Mutations at the interface of a nanobody designed against HxsD

The nanobody covered a surface formed by β-strands, adjoining loops and one face of a helix on its target, the His-Xaa-Ser system protein HxsD from Pseudomonadota. Nothing was assayed, and all structures and effects on binding were predicted by a model.

Target sequence: MGTETAVTFDANVFSLETVKRALYRCSDQSQFDITSEGGAITVTFSAIDPDGLADKIRNEVLDQDLRDTLSKETANVRTLILANAFSDTGLIR

Starting nanobody: QVQLQESGGGLVQAGGSLRLSCTTSGFTFSRYSLSWFRQAPGEEREFVGAIFWSGANPYYADSVKGRFTISRDNAKNTFYLQMNSLKTEDTAVYYCAAIRDPYYISTSSGSYDYWGQGTQVTVSS

The predicted pose of the binder on its target:
């Protein structure tokens, strides 16, 4: 049985979806409760090594934030490429 | 060099109030989140509450919610803990701690890089 620990992220900086995706990458280490309230996203967990898991969660959220940014930019480029490919055929309105 | 110093501790009767101060130096406040922890004899350090630099709402442990208020005065480089409706269970050494991440707070004491020396709060019945 581990100590219940919480980590909290500024929701003006990180989206709830980003935090959720990061936690999926940590799902083998604990079960997580997520709340979003008052401009904060709070992740609650129990762990034998709460400092270590807290550090991992923070790092995964930062990494996921970068991944989400890159994915969004790639999707926009992909959408533009498809729009150009279909514009001569009249398939894109 | 980063320095944190607590003050304002003392002896108070149950139901009373105290305000703790944490004076900071040697760093830029906008790069840090600040937290209060406390430690009773023979126990682990316990999270009390914290505030993001970014201005998000303060986050409190359930045991102090509604009784304690955290604030910060950036012009004075000072971080406050207003403790009201004190209980004997609140008796502890209170610590100010900082982590170099303005957007992240942890209830785990091991996440914090900088610590003050502590100030004793004793609540008598």
């Amino acid at each position: 049985m581990g100590t219940e620990t919480a980590v909290t992220f500024d929701a003006n900086v990180f989206s709830l979806e980003t935090v959720k995706r990061a936690l999926y990458r940590c799902s083998d280490q604990s079960q997580f409760d997520i709340t979003s309230e008052g401009g904060a996203i709070t992740v609650t967990f129990s762990a034998i090594d709460p400092d270590g898991l807290a550090d991992k969660i923070r790092n995964e959220v930062l990494d996921q934030d970068l991944r989400d940014t890159l994915s969004k930019e790639t999707a926009n480029v992909r959408t533009l490429i498809l729009a150009n490919a279909f514009s001569d055929t009249g398939l894109i309105r | 060099q980063v320095q944190l110093q607590e003050s304002g501790g003392g002896l108070v009767q149950a139901g009373g109030s105290l305000r703790l101060s944490c004076t900071t130096s040697g760093f830029t406040f906008s790069r840090y989140s600040l937290s209060w922890f406390r430690q009773a004899p023979g126990e682990e350090r316990e999270f009390v509450g914290a505030i993001f630099w970014s201005g998000a709402n303060p986050y409190y442990a359930d045991s102090v919610k509604g009784r304690f208020t955290i604030s910060r005065d950036n012009a004075k480089n000072t971080f406050y803990l207003q403790m009201n409706s004190l209980k004997t269970e609140d008796t502890a050494v209170y610590y100010c701690a900082a982590i170099r991440d303005p957007y992240y707070i942890s209830t785990s004491s091991g996440s914090y890089d900088y610590w003050g020396q502590g100030t004793q709060v004793t609540v008598s019945s």

Residues were numbered sequentially along each chain, not by an antibody scheme. The binder's CDR3 loop ran alongside a target strand, forming backbone hydrogen bonds with target A6, T8 and D10, and reached the helix at D51, A54 and R58. CDR2 lay against target T8 to D10, G38 and T42. Each candidate carried mutations in the binder and was compared with the working design, the best nanobody up to that point, from which it was made.

The first candidate was F52Y/T107V. F52 in CDR2 had rested on target T8, F9 and D10, while T107 in CDR3 had hydrogen bonded to the backbone of target A6 through both backbone and hydroxyl. Against the working design, the pair likely lost on binding by a wide margin. No reliable binding position emerged. Valine resembles threonine but lacks its hydroxyl, and tyrosine may have crowded the CDR2 contact.

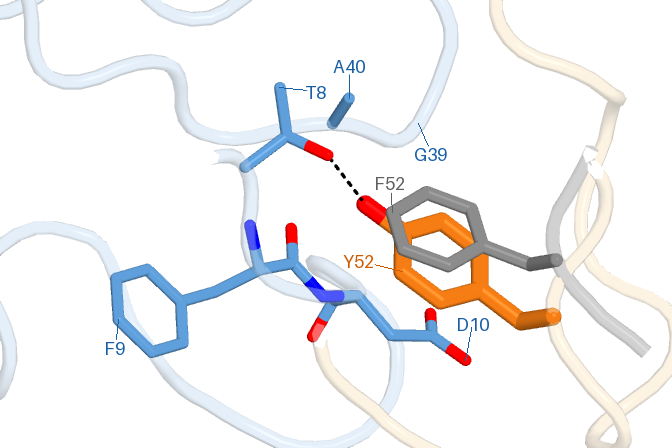
F52Y near target T8, F9 and D10, with the old side chain gray, the new one orange and target residues blue. Each close-up shows one of several predicted models, with close polar atoms joined by dashes; the text follows the consensus of the predictions, so the two can differ.

Y104W/T107L changed two CDR3 residues. Y104 had lain against target V7, F9 and R58 and hydrogen bonded to the backbone of A54, while T107 had held target A6. The variant was thought to leave the binder less able to bind. Its placement was uncertain, but tryptophan may have been too large, and leucine could not supply the hydroxyl bond.

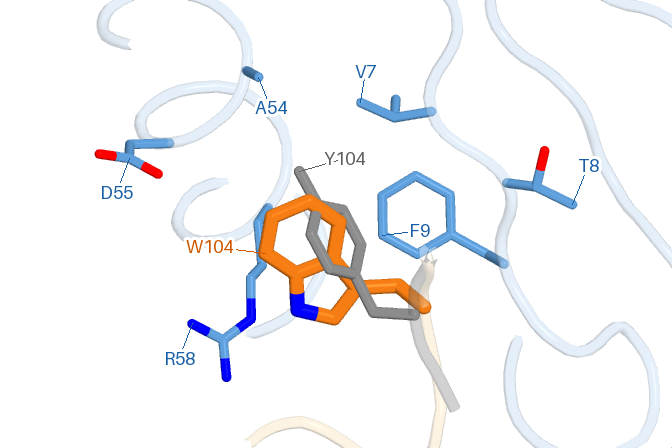
Y104W laid onto the earlier design's pose, near target V7, F9, A54 and R58.

F52M/D101Q replaced the ring covering target T8 to D10 and the CDR3 aspartate that formed a salt bridge with target R58. The predicted affinity came out about even, and the mutations were not kept. M52 still touched target F9 and D10, and Q101 lay against R58 without the charge pairing. This suggested that neither the ring nor the salt bridge was essential.

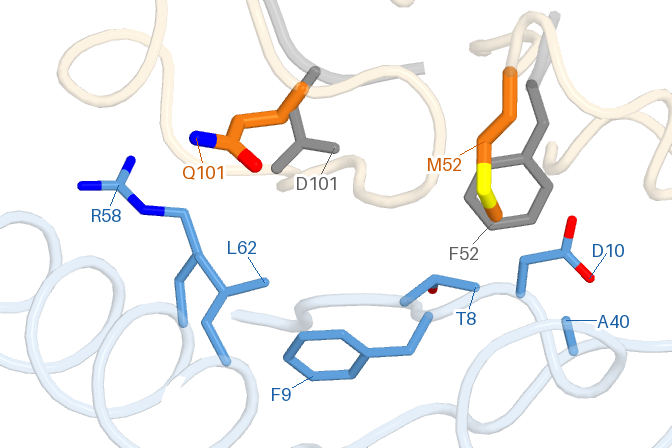
F52M/D101Q near target F9, D10 and R58.

Y104T/S109D shortened the residue lying on target V7, F9 and R58 and added a charge at a CDR3 position with no persistent target contact. The variant was predicted to bind worse. It could not be placed with confidence, though a small polar side chain plausibly suited the largely nonpolar site less well.

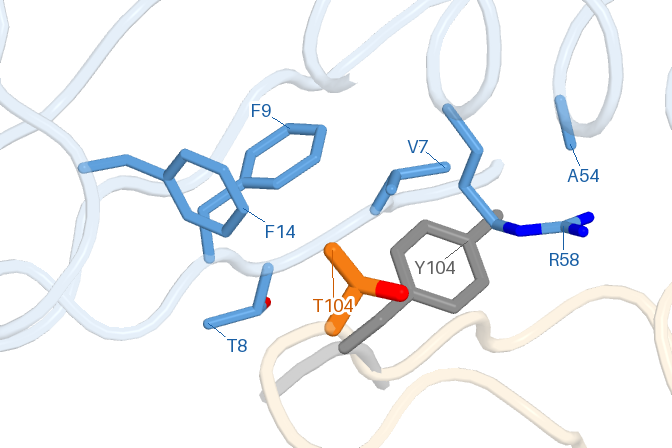
Y104T near target V7, F9, A54 and R58.

D101N/Y103W altered the partner of target R58 and a CDR3 tyrosine that touched target D10 and V13. Placed in the working design, the pair left modelled binding about where it was and was not retained. W103 kept the backbone bond to target D10 and spread over F9, V13, F14, R58 and L62, while N101 only grazed R58. The broader packing may have offset the lost salt bridge, or both may have mattered little.

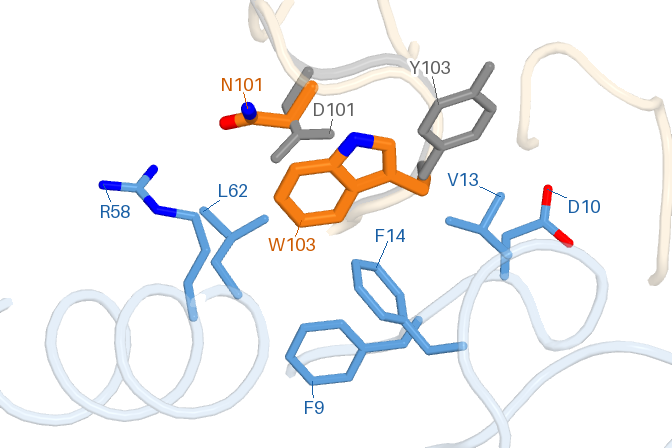
D101N/Y103W near target F9, D10, V13, F14, R58 and L62.

Y104Q/I105A replaced the ring on target V7, F9 and R58 and trimmed its neighbor, whose backbone paired with target T8. The candidate likely lost to the working design on binding. No dependable complex was obtained. Glutamine may have packed poorly, and alanine favors strand geometry less than isoleucine does.

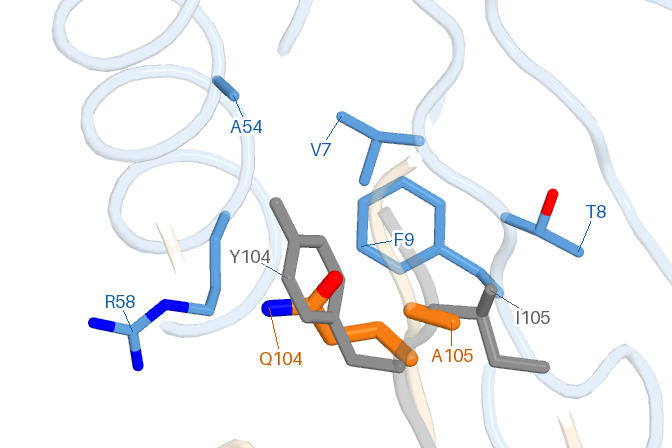
Y104Q/I105A near target V7, T8, F9 and R58.

I105Y/T107Y put aromatic rings on the residues whose backbones paired with target T8 and A6. This was expected to leave the nanobody less able to bind. The new contacts were unresolved, but two bulky rings may have hindered the close approach that strand pairing requires.

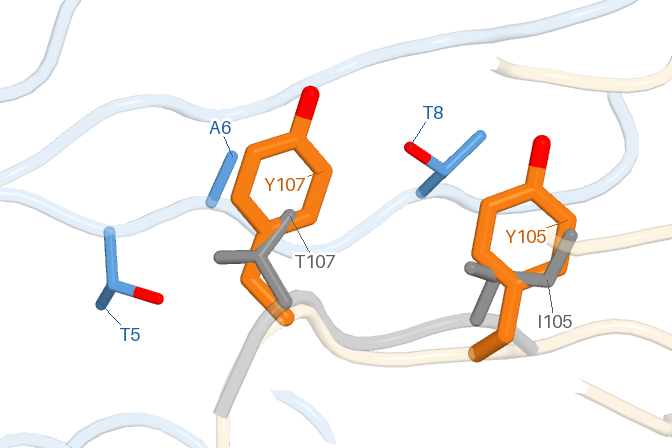
I105Y/T107Y near target T5, A6 and T8.

A56S/T107V changed a CDR2 alanine that brushed target D10 and G39, along with the threonine bonded to target A6. Its computed affinity came out behind that of the working design, with no well-defined binding position. Valine at 107 had now fared poorly with different partners, which pointed toward the missing hydroxyl without isolating it.

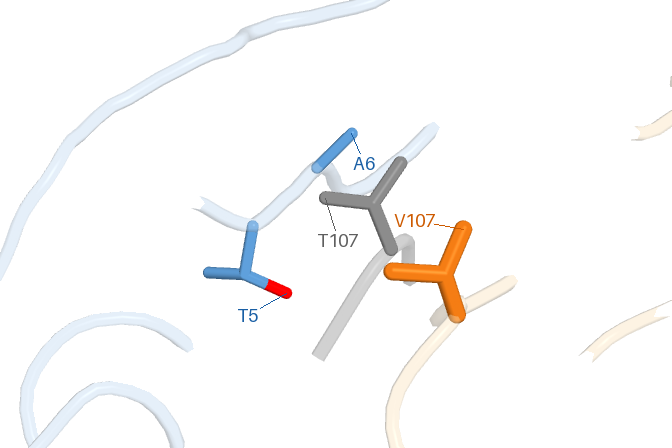
T107V near target T5 and A6.

In Y59R/S108N, the original CDR2 tyrosine had leaned on target T42, and the CDR3 serine had hydrogen bonded to target D51. The variant was predicted to bind far worse. Its orientation remained uncertain. A flexible, charged arginine may have been a poor substitute for the ring, and asparagine may have been too long to reproduce the serine's bond.

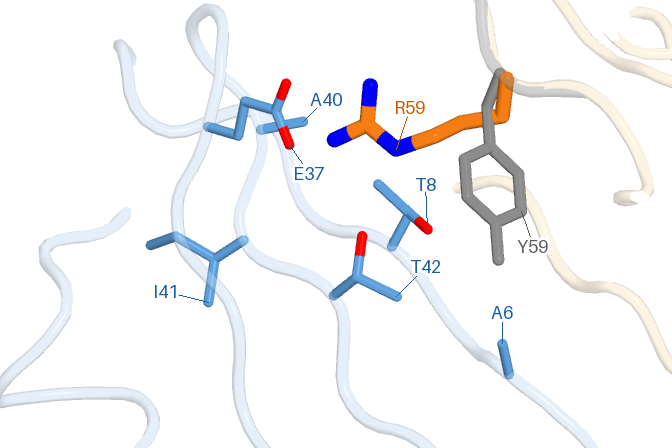
Y59R laid onto the earlier design's pose, near target A6, T8, E37 and T42.

F52D/Y104R introduced charges in place of two rings that both touched target F9, one from CDR2 and one from CDR3. The pair shifted predicted binding very unfavorably. No trustworthy contacts could be assigned, but burying charges against nonpolar surface is costly, and D52 and R104 may have been repelled by target D10 and R58, respectively.

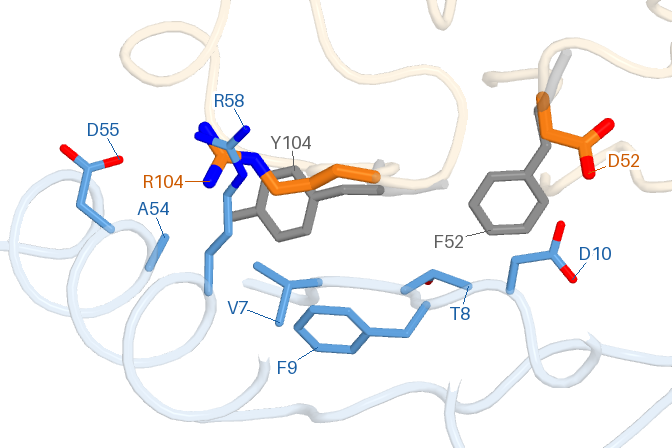
F52D/Y104R laid onto the earlier design's pose, near target F9, D10 and R58.

Y59F/S108N removed the hydroxyl from the ring on target T42 and lengthened the side chain bonded to target D51. Against the working design, it likely lost on binding, and its geometry was unsettled. The loss was smaller than with Y59R/S108N, suggesting that a ring suited position 59 better than arginine did.

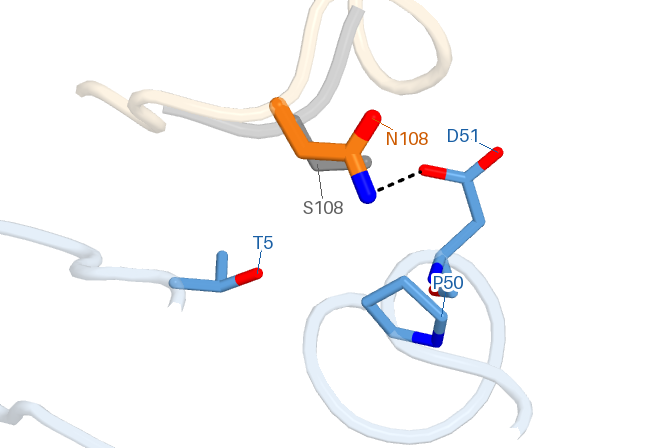
S108N near target T5, P50 and D51.

Y104W/G110N enlarged the ring on target V7, F9 and R58 and replaced a CDR3 glycine that skimmed target D51. The variant was thought to be less able to bind the target. It had no reliable placement. A second setback with tryptophan was consistent with limited room at 104, although losing glycine's flexibility could also have contributed.

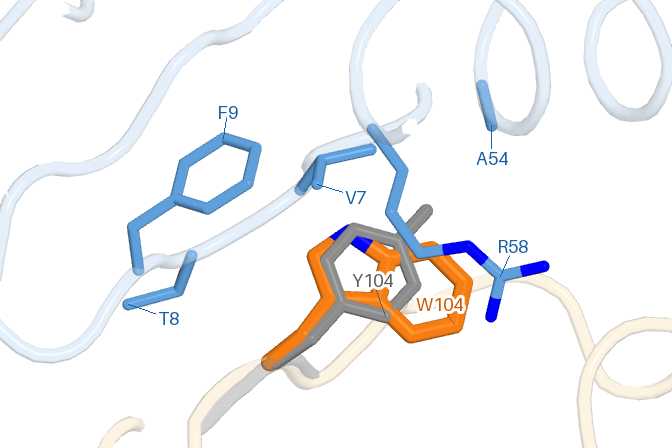
Y104W near target V7, F9, A54 and R58.

Y104F/I105T removed the hydroxyl bonded to target A54 and changed the isoleucine paired through its backbone with target T8. The predicted affinity came out ahead, and this candidate became the working design. F104 still lay on target V7, F9 and R58. T105 kept the backbone pairing and added a hydrogen bond to the side chain of target T8, on which binder Y59 now also rested. Threonine probably suited the site by keeping a strand-favoring branched shape while offering a polar partner to T8, though the mutations were not tested separately.

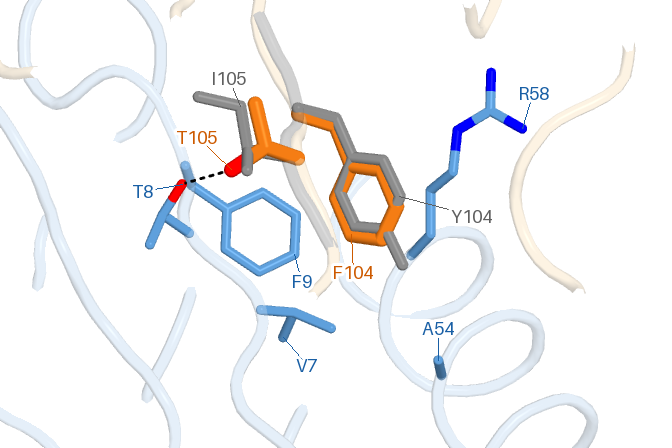
Y104F/I105T near target V7, T8, F9, A54 and R58.

T105I/G110S reverted the threonine bonded to target T8 and replaced the glycine whose backbone now bonded to target D51. The variant was modelled as binding far worse than the new working design. Its contacts could not be established. Isoleucine could not form the side-chain bond, and serine may have distorted the loop beside the helix.

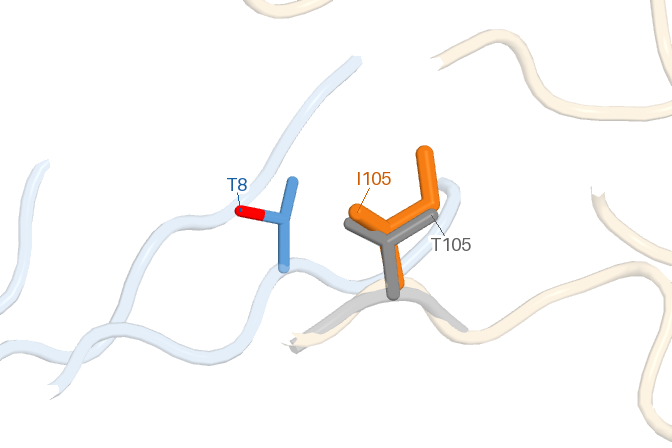
T105I near target T8.

S106I/S108D changed two CDR3 serines, the first in light contact with target T5, A6, V7 and A54 and the second bonded to target D51. In the working design, they caused a large unfavorable shift in expected binding. No convincing arrangement was found. Isoleucine may have been too bulky between strand and helix, and aspartate would have faced the like charge of target D51.

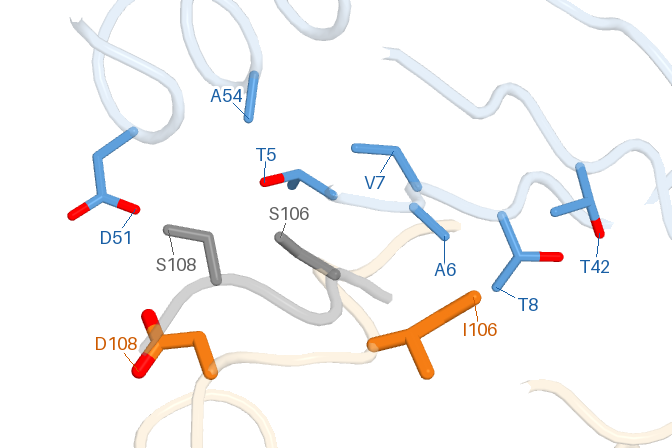
S106I/S108D near target T5, V7, D51 and A54.

F52S/Y59R replaced two CDR2 rings, of which F52 now covered target T8, F9, D10 and A40, and Y59 covered target A6, T8 and T42. The pair likely lost heavily on binding. S52 made no lasting contact and R59 only brushed the tyrosine's former partners. Binder N57 settled on target A40, but T105 lost its side-chain bond to target T8. The rings therefore seemed to support the CDR3 contact as well as providing their own packing.

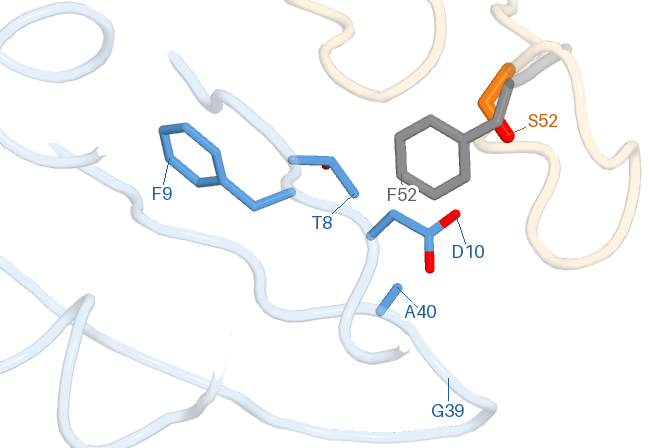
F52S near target T8, F9, D10 and A40.

F104Y/S106A returned a hydroxyl to the ring on target V7, F9 and R58 and removed one from the serine that lightly touched target T5 to V7 and A54. The variant was thought to leave the binder better able to bind, and it became the working design. Y104 regained its bond to the backbone of target A54, while A106 only grazed target A6 and V7. The restored bond was a plausible cause, and the contacts did not explain any contribution from alanine.

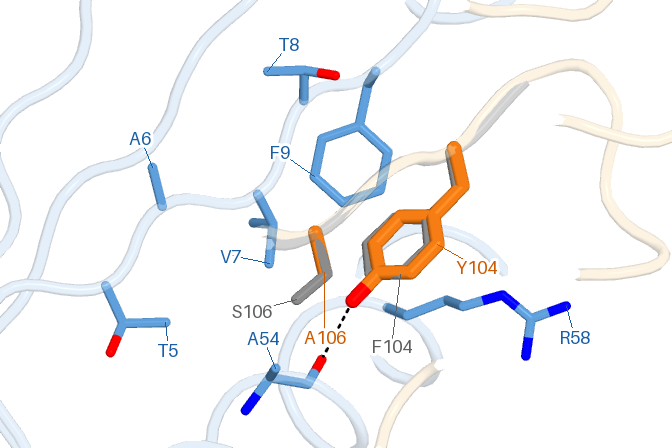
F104Y/S106A near target A6, V7, F9, A54 and R58.

Y104V/S108T replaced that tyrosine, with its packing and its bond to target A54, and the serine bonded to target D51. Set against the working design, the computed affinity came out about even, and the pair was not adopted. V104 touched target F9 and R58, and T108 lay against target P50, D51 and A54 without the hydrogen bond. Binder I99 gained contact with target R58, whereas F52 drew away from target A40 and Y59 from target A6 and T8. Added packing on the helix may have compensated for the smaller, still nonpolar residue at 104.

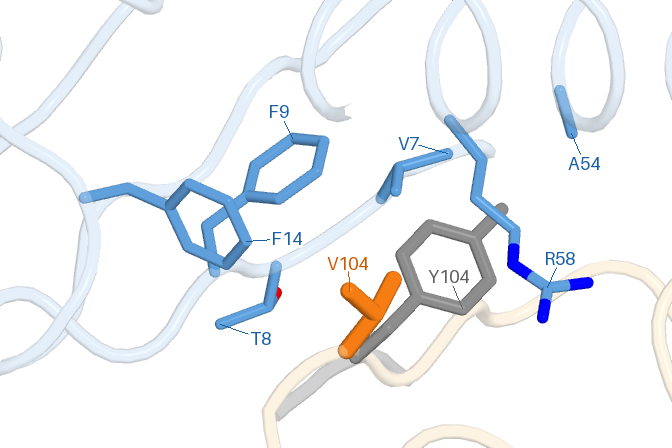
Y104V near target V7, F9, A54 and R58.

The best design overall came from the F104Y/S106A candidate and differed from the start only by I105T/S106A, since position 104 had returned to tyrosine. It was predicted to bind far better than the starting nanobody, with moderate confidence in the modelled interface.

Final nanobody: QVQLQESGGGLVQAGGSLRLSCTTSGFTFSRYSLSWFRQAPGEEREFVGAIFWSGANPYYADSVKGRFTISRDNAKNTFYLQMNSLKTEDTAVYYCAAIRDPYYTATSSGSYDYWGQGTQVTVSS

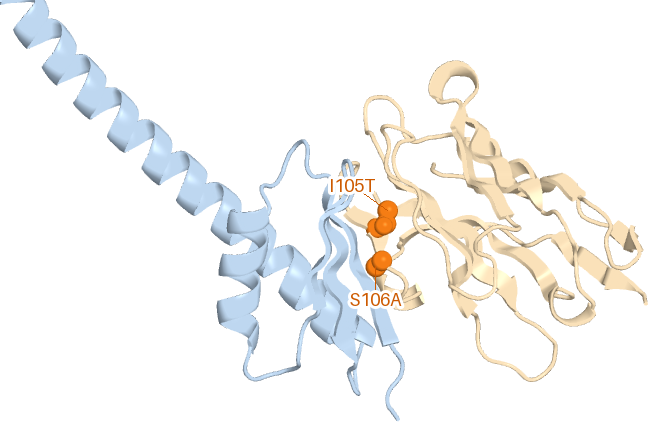
The whole final complex, with the target pale blue, the binder pale orange and the side chains changed by I105T/S106A as orange spheres.

For this target, the predictions favored a CDR3 that paired with the exposed strand, through backbone bonds from binder positions 103, 105 and 107 to target D10, T8 and A6. Threonine at 105 and 107 added side-chain bonds, with a small alanine between them. Position 103 accepted tyrosine or tryptophan. Tyrosine at 104 bridged the target's strand and helix, although phenylalanine and valine were accommodated alongside other mutations. Serine or threonine at 108 and glycine at 110 suited the surface around target D51. In CDR2, the predictions favored a sizable nonpolar residue at 52 and tyrosine at 59, while the salt bridge from CDR3 position 101 appeared dispensable.

The predictions argued against charged residues at 52, 59, 104 and 108, serine or tyrosine at 52, tryptophan or nonaromatic polar residues at 104, bulky side chains at 105 to 107, asparagine at 108, and replacement of T107 or G110. Because every candidate carried two mutations, each preference remained an inference from paired changes.